# Interface edits in a minibinder against a Caulobacter DUF1801 protein

The target is a DUF1801 domain-containing protein from Caulobacter.

Target sequence: MVQSRAANVDDFMQEVAPERRPALDQLRTLCLRAFGPESECMAFGMPAYGPPKLPWIAFNSQKQHIAFYVGQTAMEAFSARLADIDHGKGCVRWRRPDKMDFDLIADMLEHVRLRTKQDPA

Starting minibinder sequence: DDEKLVAMYEDVFDDNMALVMQGKMTLKELFRKIAKKIGITGKELLKLYKKEFKPNPNSVKAIEELVKEE

The predicted pose of the binder on its target:
């Protein structure tokens, strides 16, 4: 697991392994599309989106996999689509960048976006 | 076996990071849970963290606070 000292996400992206960078760039693009550039920050050593102390989502380049943290509510809402994907209680994981399901990621991000508008506190 | 310890670390981290992001768990509590699950002390966790990961100041501080409780 890697927690970056980078001050911003651009610097974080320069630290990730070249083979993961295109997939993480695409993940970042989807996050920016969902939440806007003003939501982007570094939190807990990772790219994150939302209030810096209590971000709504985050992602990271772990030692063994790419991790995408969306919280338990989103994980439950997408449980059928996650059935064959490595996941924890609040995150989705991919060992191989080419296996990342960006349609699923986009749908999960939209789910989170709608929740933040309905319950901003 | 550091590879196995790292895998256990990441498993606990991944399972609890959403709670940390929601303010329901502190970083110190997260690292306490990791140390307990792996079966190591805070000092041993700090050594593993510095050896296997790129240090993050907030994480180092949280583990150091855990060590002070020992």
């Amino acid at each position: 697991m890697v927690q970056s000292r980078a001050a911003n996400v651009d610097d974080f992206m320069q630290e990730v392994a070249p083979e993961r960078r295109p997939a993480l760039d695409q993940l970042r693009t989807l996050c920016l599309r969902a939440f806007g550039p003003e939501s982007e920050c570094m939190a807990f050593g990772m790219p994150a989106y939302g209030p810096p102390k209590l971000p709504w989502i985050a992602f990271n380049s772990q030692k063994q996999h790419i991790a995408f943290y969306v919280g338990q509510t989103a994980m439950e809402a997408f449980s059928a689509r996650l059935a064959d994907i490595d996941h924890g209680k609040g995150c989705v994981r991919w060992r191989r960048p080419d296996k990342m399901d960006f349609d699923l990621i986009a749908d999960m991000l939209e789910h989170v976006r709608l929740r933040t508008k309905q319950d901003p506190a | 076996d550091d590879e196995k310890l790292v895998a256990m670390y990441e498993d606990v981290f991944d399972d609890n990071m959403a709670l940390v992001m929601q303010g329901k768990m502190t970083l110190k509590e997260l690292f306490r849970k990791i140390a307990k699950k792996i079966g190591i002390t805070g000092k041993e966790l700090l050594k593993l963290y510095k050896k296997e990961f790129k240090p993050n100041p907030n994480s180092v501080k949280a583990i150091e606070e855990l060590v002070k409780e020992e």

All structures and outcomes here are computed rather than measured, so every effect on binding is a prediction.

## 1. A18→D

The binder edit A18→D, in helix 1, leaves the score about level with the starting design, which remains the running best. Alanine only grazes target G71 and G90, whereas aspartate rests against G90. Glycine offers no complementary charge, which may explain why the closer contact brings no benefit.

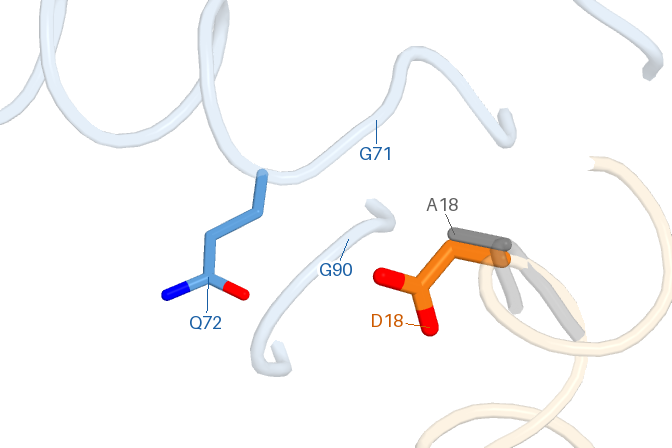
Binder edit A18→D beside target G71, Q72 and G90, with the old side chain gray, the new one orange and target residues blue. Here and below, any dashes link polar atoms that lie close in one sampled model; the text follows the consensus of the predictions, so the two can differ.

## 2. M17→F

With M17→F in helix 1, the variant is inferior by the score and is dropped. Both side chains lie against target F44, M46 and Y69. Nearby, binder F13 gains target M46, but binder D14 stops packing against Y69 and binder M21 leaves F44. The rigid ring probably accommodates its neighbors less well than flexible methionine does.

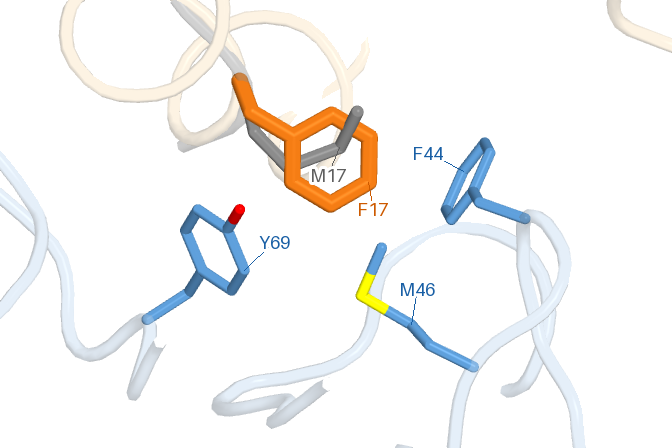
Binder edit M17→F with target F44, M46 and Y69.

## 3. M21→V

The helix 1 edit M21→V is far inferior by the score, so methionine stays. Methionine reaches across a largely nonpolar patch formed by target F44, P55, I57, A58 and Y69, of which valine retains only F44 and P55. The short, branched side chain appears unable to fill the site, and new contacts elsewhere with target Q64 and R93 do not compensate.

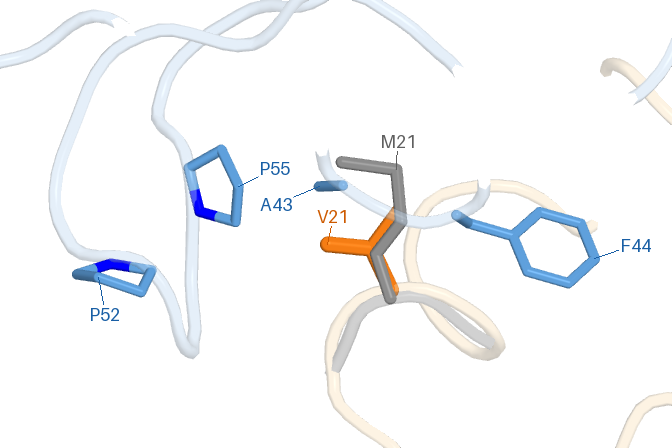
Binder edit M21→V with target A43, F44, P52 and P55, the old binder superposed on the new pose.

## 4. M21→Q

Substituting M21→Q gives a variant that is far inferior by the score and is discarded. The model cannot place this binder reliably, so its contacts are unknown. Glutamine is close to methionine in length, but its polar amide is presumably costly to bury among target F44, I57 and Y69.

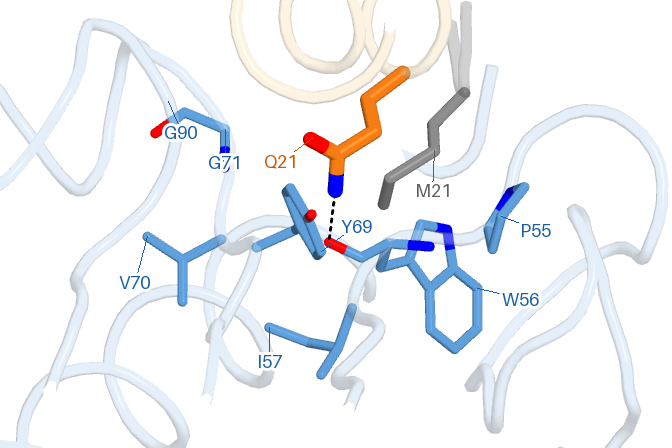
Binder edit M21→Q with target P55, W56, I57, Y69 and neighboring residues.

## 5. Y9→F, F31→Y, E52→Q and F53→W

Together, Y9→F, F31→Y, E52→Q and F53→W are superior by the score, and all enter the running best. In binder helix 1, F9 meets target V2, where tyrosine has no consistent partner. Binder loop residue W53 adds V2 to the existing contacts with target M1 and K63, while Y31 in helix 2 stays peripheral. In helix 3, binder Q52 gives up the salt bridge to K63 but keeps the backbone hydrogen bond. Better nonpolar coverage of the target's N-terminus may outweigh the losses, which include the salt bridge from binder D14 to target R93, but no single edit can be credited.

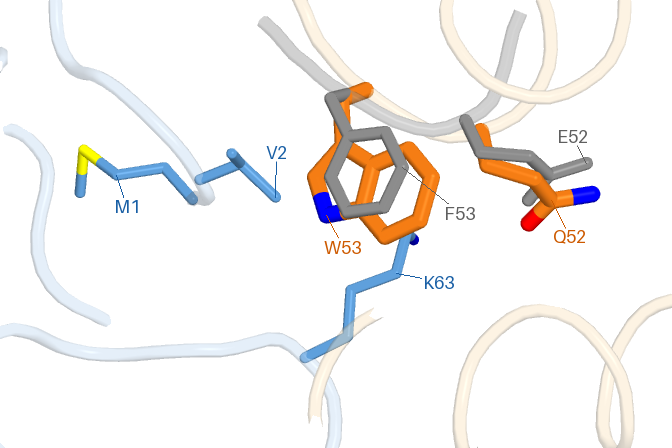
Binder edits F53→W and E52→Q with target M1, V2 and K63.

## 6. Y49→Q

By the score, Y49→Q in helix 3 is inferior to the running best and is not kept. Tyrosine sits against target V2, while glutamine only brushes target M1 and Q3. Binder W53 also loses target V2 and K63, and binder Q52 loses its backbone hydrogen bond, suggesting that the ring helps position this part of the binder.

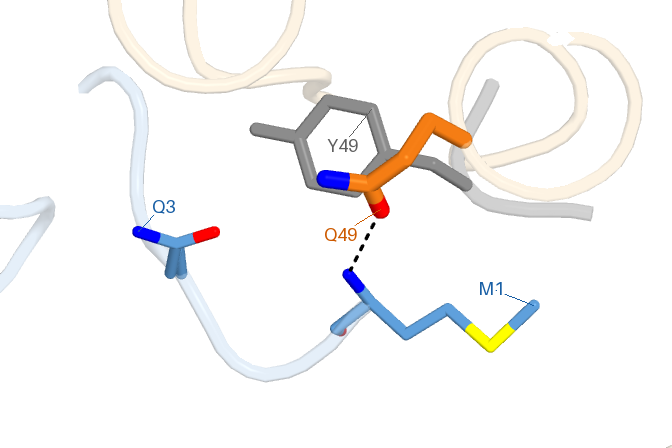
Binder edit Y49→Q with target M1 and Q3, the old binder superposed on the new pose.

## 7. E10→W

The variant carrying E10→W in helix 1 is far inferior by the score and is set aside. Glutamate lies along target Q62 and K63 and hydrogen-bonds to the backbone of K63 and Q64. Tryptophan contacts target V2, Q62, Q64 and H65 and bonds to Q64, while binder D14 loses its bond to Q62. An indole cannot accept hydrogen bonds as a carboxylate does, which likely matters at this target loop.

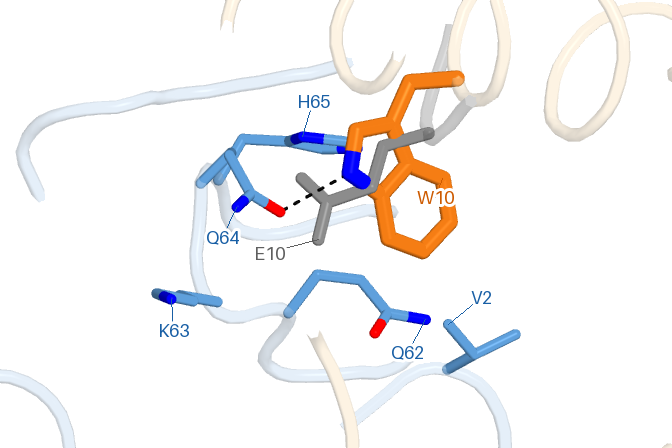
Binder edit E10→W with target V2, Q62, K63, Q64 and H65.

## 8. F9→M, E10→K, D15→V and L27→F

Combining F9→M, E10→K, D15→V and L27→F proves far inferior by the score, and none is retained. No dependable model of the complex emerges. In the running best, binder F9 meets target V2 and binder E10 bonds to the target backbone, while D15 and L27 make only glancing contact. Charge reversal at position 10 is a plausible cause, though it is not isolated.

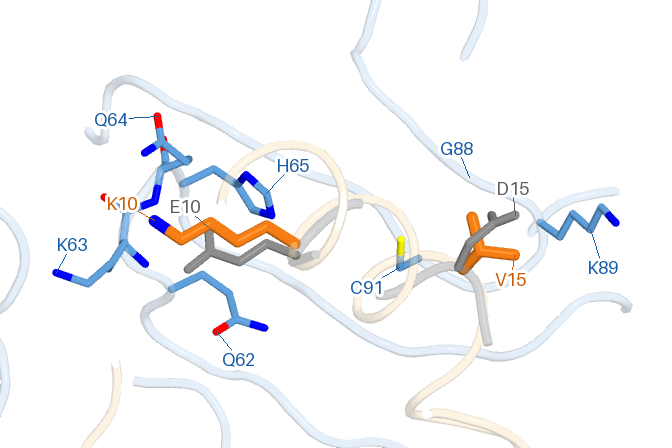
Binder edits E10→K and D15→V with target Q62 to H65, G88, K89 and C91, the variant superposed on the earlier design's pose.

## 9. E10→Q, M17→Q, Y49→V and P57→K

The set E10→Q, M17→Q, Y49→V and P57→K is inferior by the score, leaving the running best unchanged. Binder Q10 touches target Q62 and H65 but lacks glutamate's bonds to the backbone, and binder Q17 loses target F44. Position 49 shifts from target V2 to M1, and K57 in helix 4 gives up proline's contact with target R5. Any of these changes could contribute.

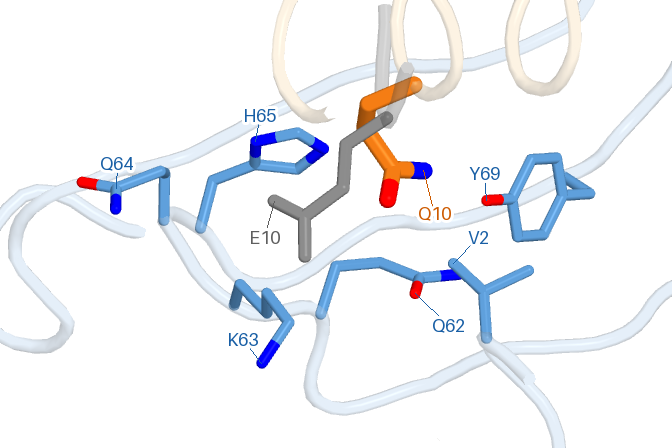
Binder edit E10→Q with target V2, Q62 to H65 and Y69.

## 10. F9→H, D11→N, A18→E and N58→T

A variant with F9→H, D11→N, A18→E and N58→T is far inferior by the score and is rejected. Binder H9 trades target V2 for packing and a backbone hydrogen bond at M1, and binder E18 reaches target G71 and bonds to the Q72 backbone. Positions 11 and 58 have little contact before or after. Binder F13 loses V2, so the new polar bonds may come at the expense of nonpolar packing, though the edits cannot be separated.

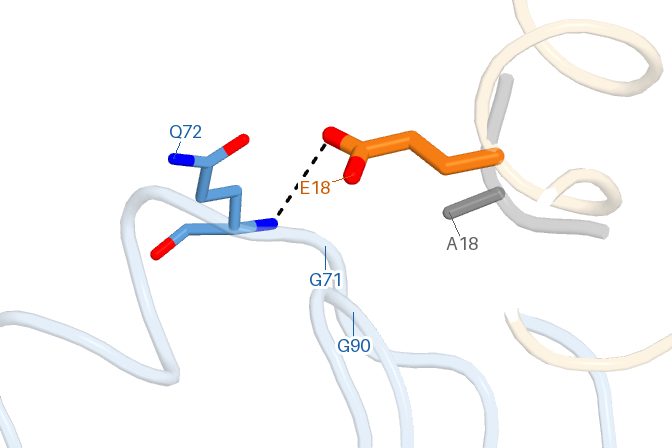
Binder edit A18→E with target G71, Q72 and G90.

## 11. A18→V

The single edit A18→V is superior by the score and joins the running best. Where alanine hardly reaches the target, valine settles against target Y69, G71 and G90. A compact nonpolar group seems well suited to the surface that these glycines leave open. Binder D11 and D14 also gain salt bridges to target R93, and binder Q22 hydrogen-bonds to target Q72.

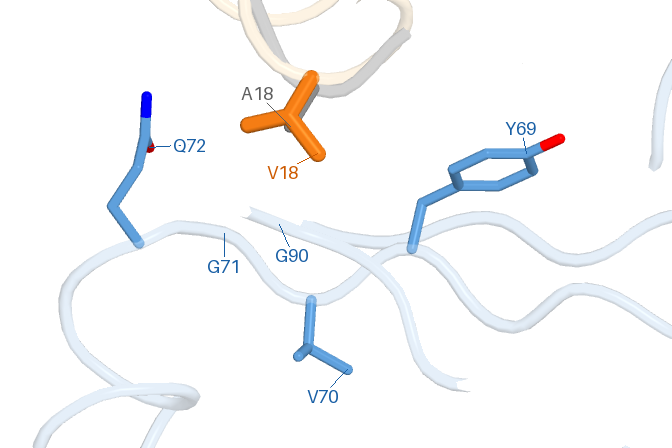
Binder edit A18→V with target Y69, V70, G71, Q72 and G90.

## 12. S59→A

In helix 4, S59→A is superior by the score and is carried forward. Serine only skims target Q3 in the preceding design, whereas alanine fits against it. Binder F13 gains target M46, binder L27 gains target F44, and target R93 switches its pairing from binder D11 and D14 to D15. Alanine's preference for helices and the removal of a hydroxyl may both help the binder seat closely.

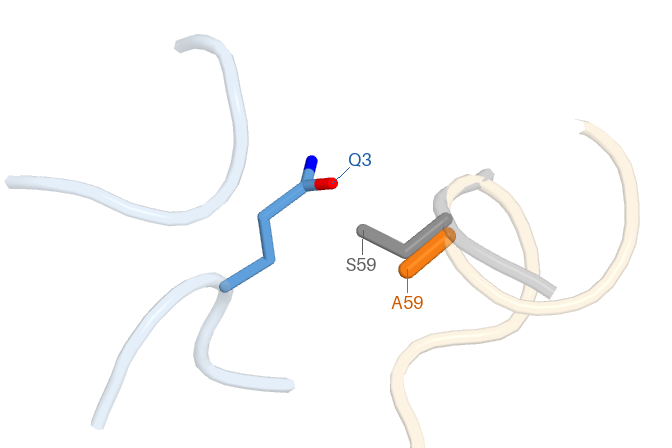
Binder edit S59→A with target Q3.

## 13. Y49→L

Against the running best, Y49→L is far inferior by the score, and tyrosine is retained. Both helix 3 residues have only marginal contact near target V2, so direct contacts do not explain the result. The loss of other pairings, including binder F13 with target M46 and binder D15 with target R93, suggests an indirect, structural role for the ring.

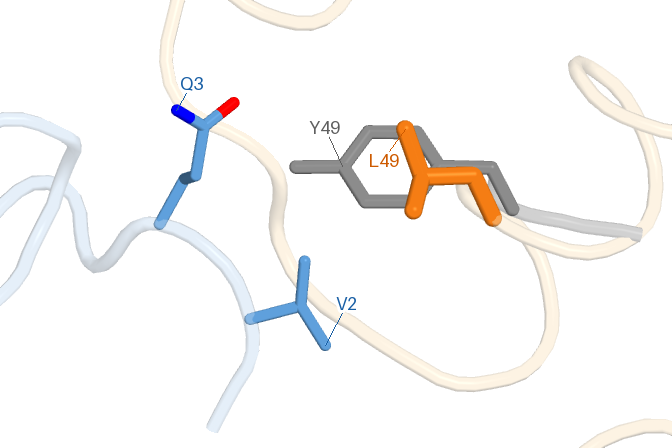
Binder edit Y49→L with target V2 and Q3.

## 14. L27→Y

The helix 2 edit L27→Y is inferior by the score and is not adopted. Tyrosine keeps leucine's contacts with target Q3 and F44 and adds a hydrogen bond to Q3, while binder A59 loses Q3. The ring may be too bulky for this site, although the contacts alone do not establish the cause.

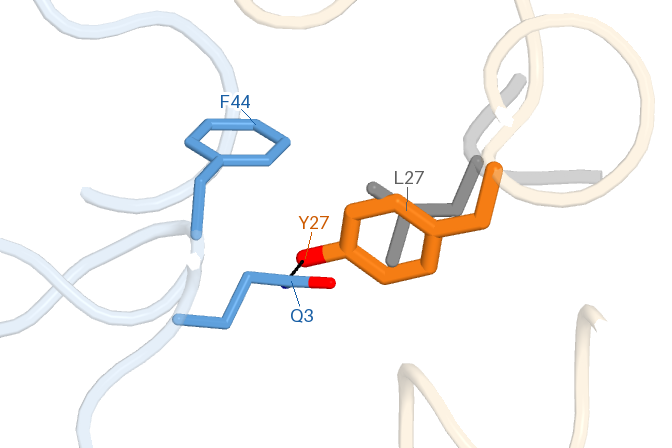
Binder edit L27→Y with target Q3 and F44.

## 15. L19→E

With L19→E in helix 1, the score is essentially unchanged, and the running best stands. Leucine and glutamate each just graze target Q72. The position appears to lie at the rim of the interface, where a charge can remain in solvent.

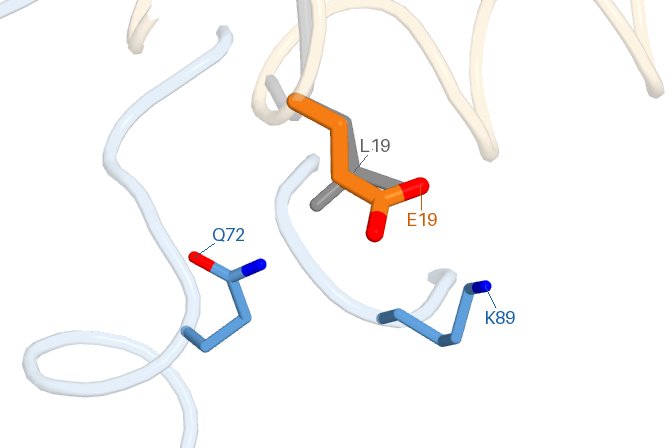
Binder edit L19→E with target Q72 and K89.

## 16. M21→Y, L27→M, K54→V and P55→K

Taken together, M21→Y, L27→M, K54→V and P55→K are inferior by the score and are dropped. Binder Y21 gains target M46 but loses I57, and binder V18 loses target Y69. Binder M27 keeps leucine's partners. In the binder loop, V54 and K55 give up packing and a backbone hydrogen bond, respectively, with target R5. Either the altered nonpolar patch or the loosened loop could be responsible.

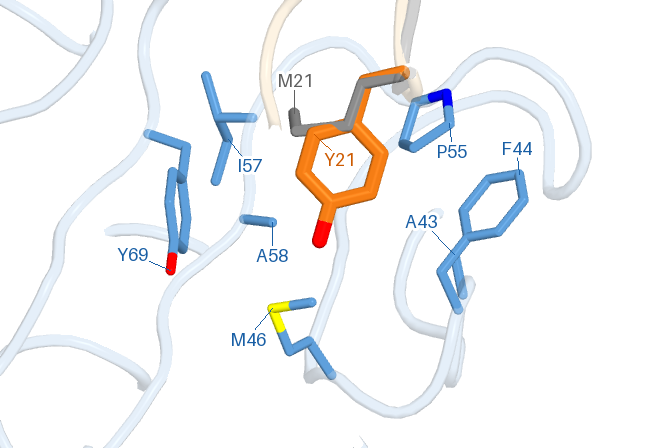
Binder edit M21→Y with target A43, F44, M46, P55, I57, A58 and Y69.

## 17. N56→L

By the score, the loop edit N56→L is far inferior, so asparagine stays. Leucine preserves contact with target Q3 and S4 and adds R5, but cannot make asparagine's hydrogen bond to the S4 backbone. That bond probably holds the target's N-terminal segment in a way that extra nonpolar contact cannot.

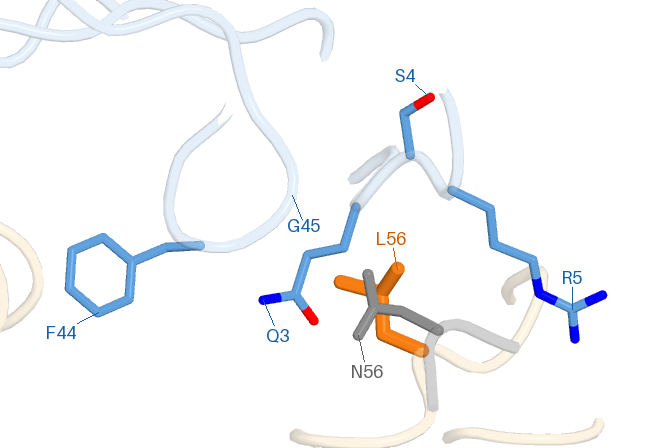
Binder edit N56→L with target Q3, S4, R5, F44 and G45.

## 18. L27→M

On its own, L27→M is comparable to the running best by the score and is not carried forward. Both side chains reach target Q3 and F44 from helix 2, so a flexible nonpolar replacement seems tolerated. Binder A59 loses Q3 here as it does with L27→Y, making that loss alone an unlikely explanation for the tyrosine result.

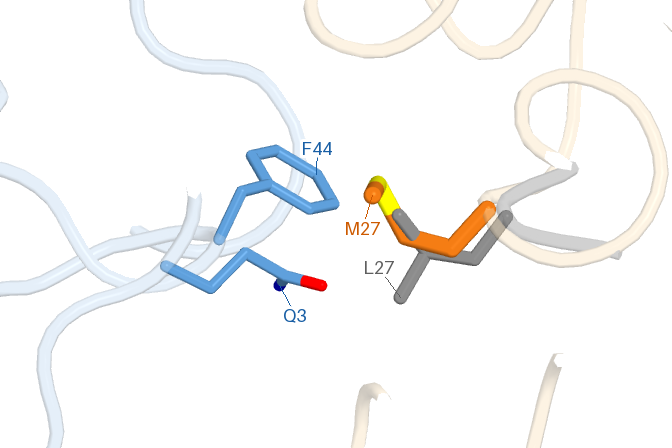
Binder edit L27→M with target Q3 and F44.

## 19. E10→F, V18→L, L19→M and A59→Y

The combination of E10→F, V18→L, L19→M and A59→Y is far inferior by the score and is discarded. Binder F10 meets target Q62 and H65 without glutamate's hydrogen bonds. Binder L18 keeps target Y69 but exchanges G71 and G90 for W56, I57 and V70, while binder M19 has no stable partner. Binder Y59 keeps target Q3 and adds packing and a backbone bond at F44. The lost bonds at position 10 may dominate, as suggested by E10→W, but the effects are confounded.

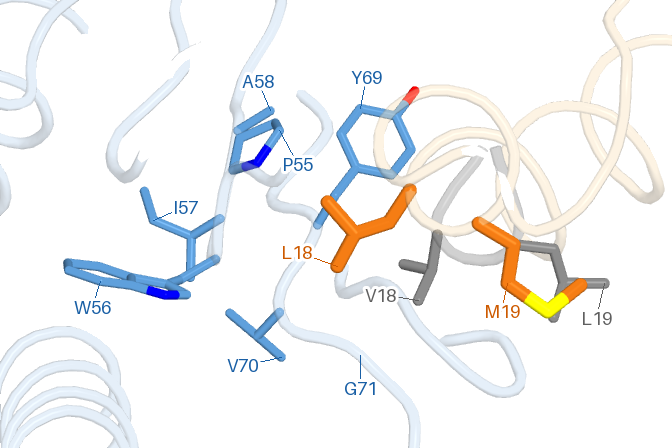
Binder edits V18→L and L19→M with target P55 to A58 and Y69 to G71.

## The resulting design and the target's preferences

The overall best design carries Y9→F, A18→V, F31→Y, E52→Q, F53→W and S59→A. It is far superior to the starting design by the score, and its interface is predicted with confidence.

Final sequence: DDEKLVAMFEDVFDDNMVLVMQGKMTLKELYRKIAKKIGITGKELLKLYKKQWKPNPNAVKAIEELVKEE

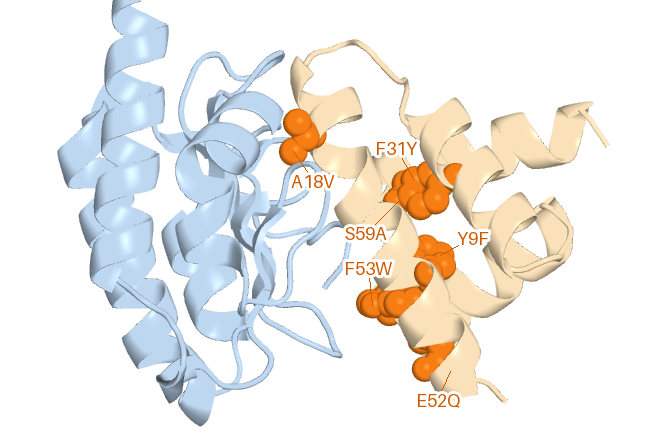
The whole final complex, with the target pale blue, the binder pale orange and side chains that differ from the start as orange spheres.

The predictions favor a binder whose first helix presents a closely fitted nonpolar face to target F44, M46, I57 and Y69. Flexible methionine is preferred at binder positions 17 and 21, with compact valine at 18 against target G71 and G90. Beside this face, binder E10 bonds to the backbone of target K63 and Q64, and binder D14, which is never edited, bonds to target Q62, H65 and Y69.

Along the target's N-terminus, the predictions favor binder N56 as a backbone hydrogen-bond partner, alanine at 59 and leucine or methionine at 27. Aromatic F9 and W53 on the binder cover target V2, although they are supported only as part of a group of edits. Tyrosine is preferred at binder position 49 despite little direct contact, whereas position 19 tolerates glutamate.

The predictions disfavor a short or polar side chain at binder position 21, the aromatic replacements tried at 10, 17 and 27, and loss of the ring at 49. They also weigh against trading the hydrogen bonds that binder E10 and N56 make to the target backbone for more nonpolar contact.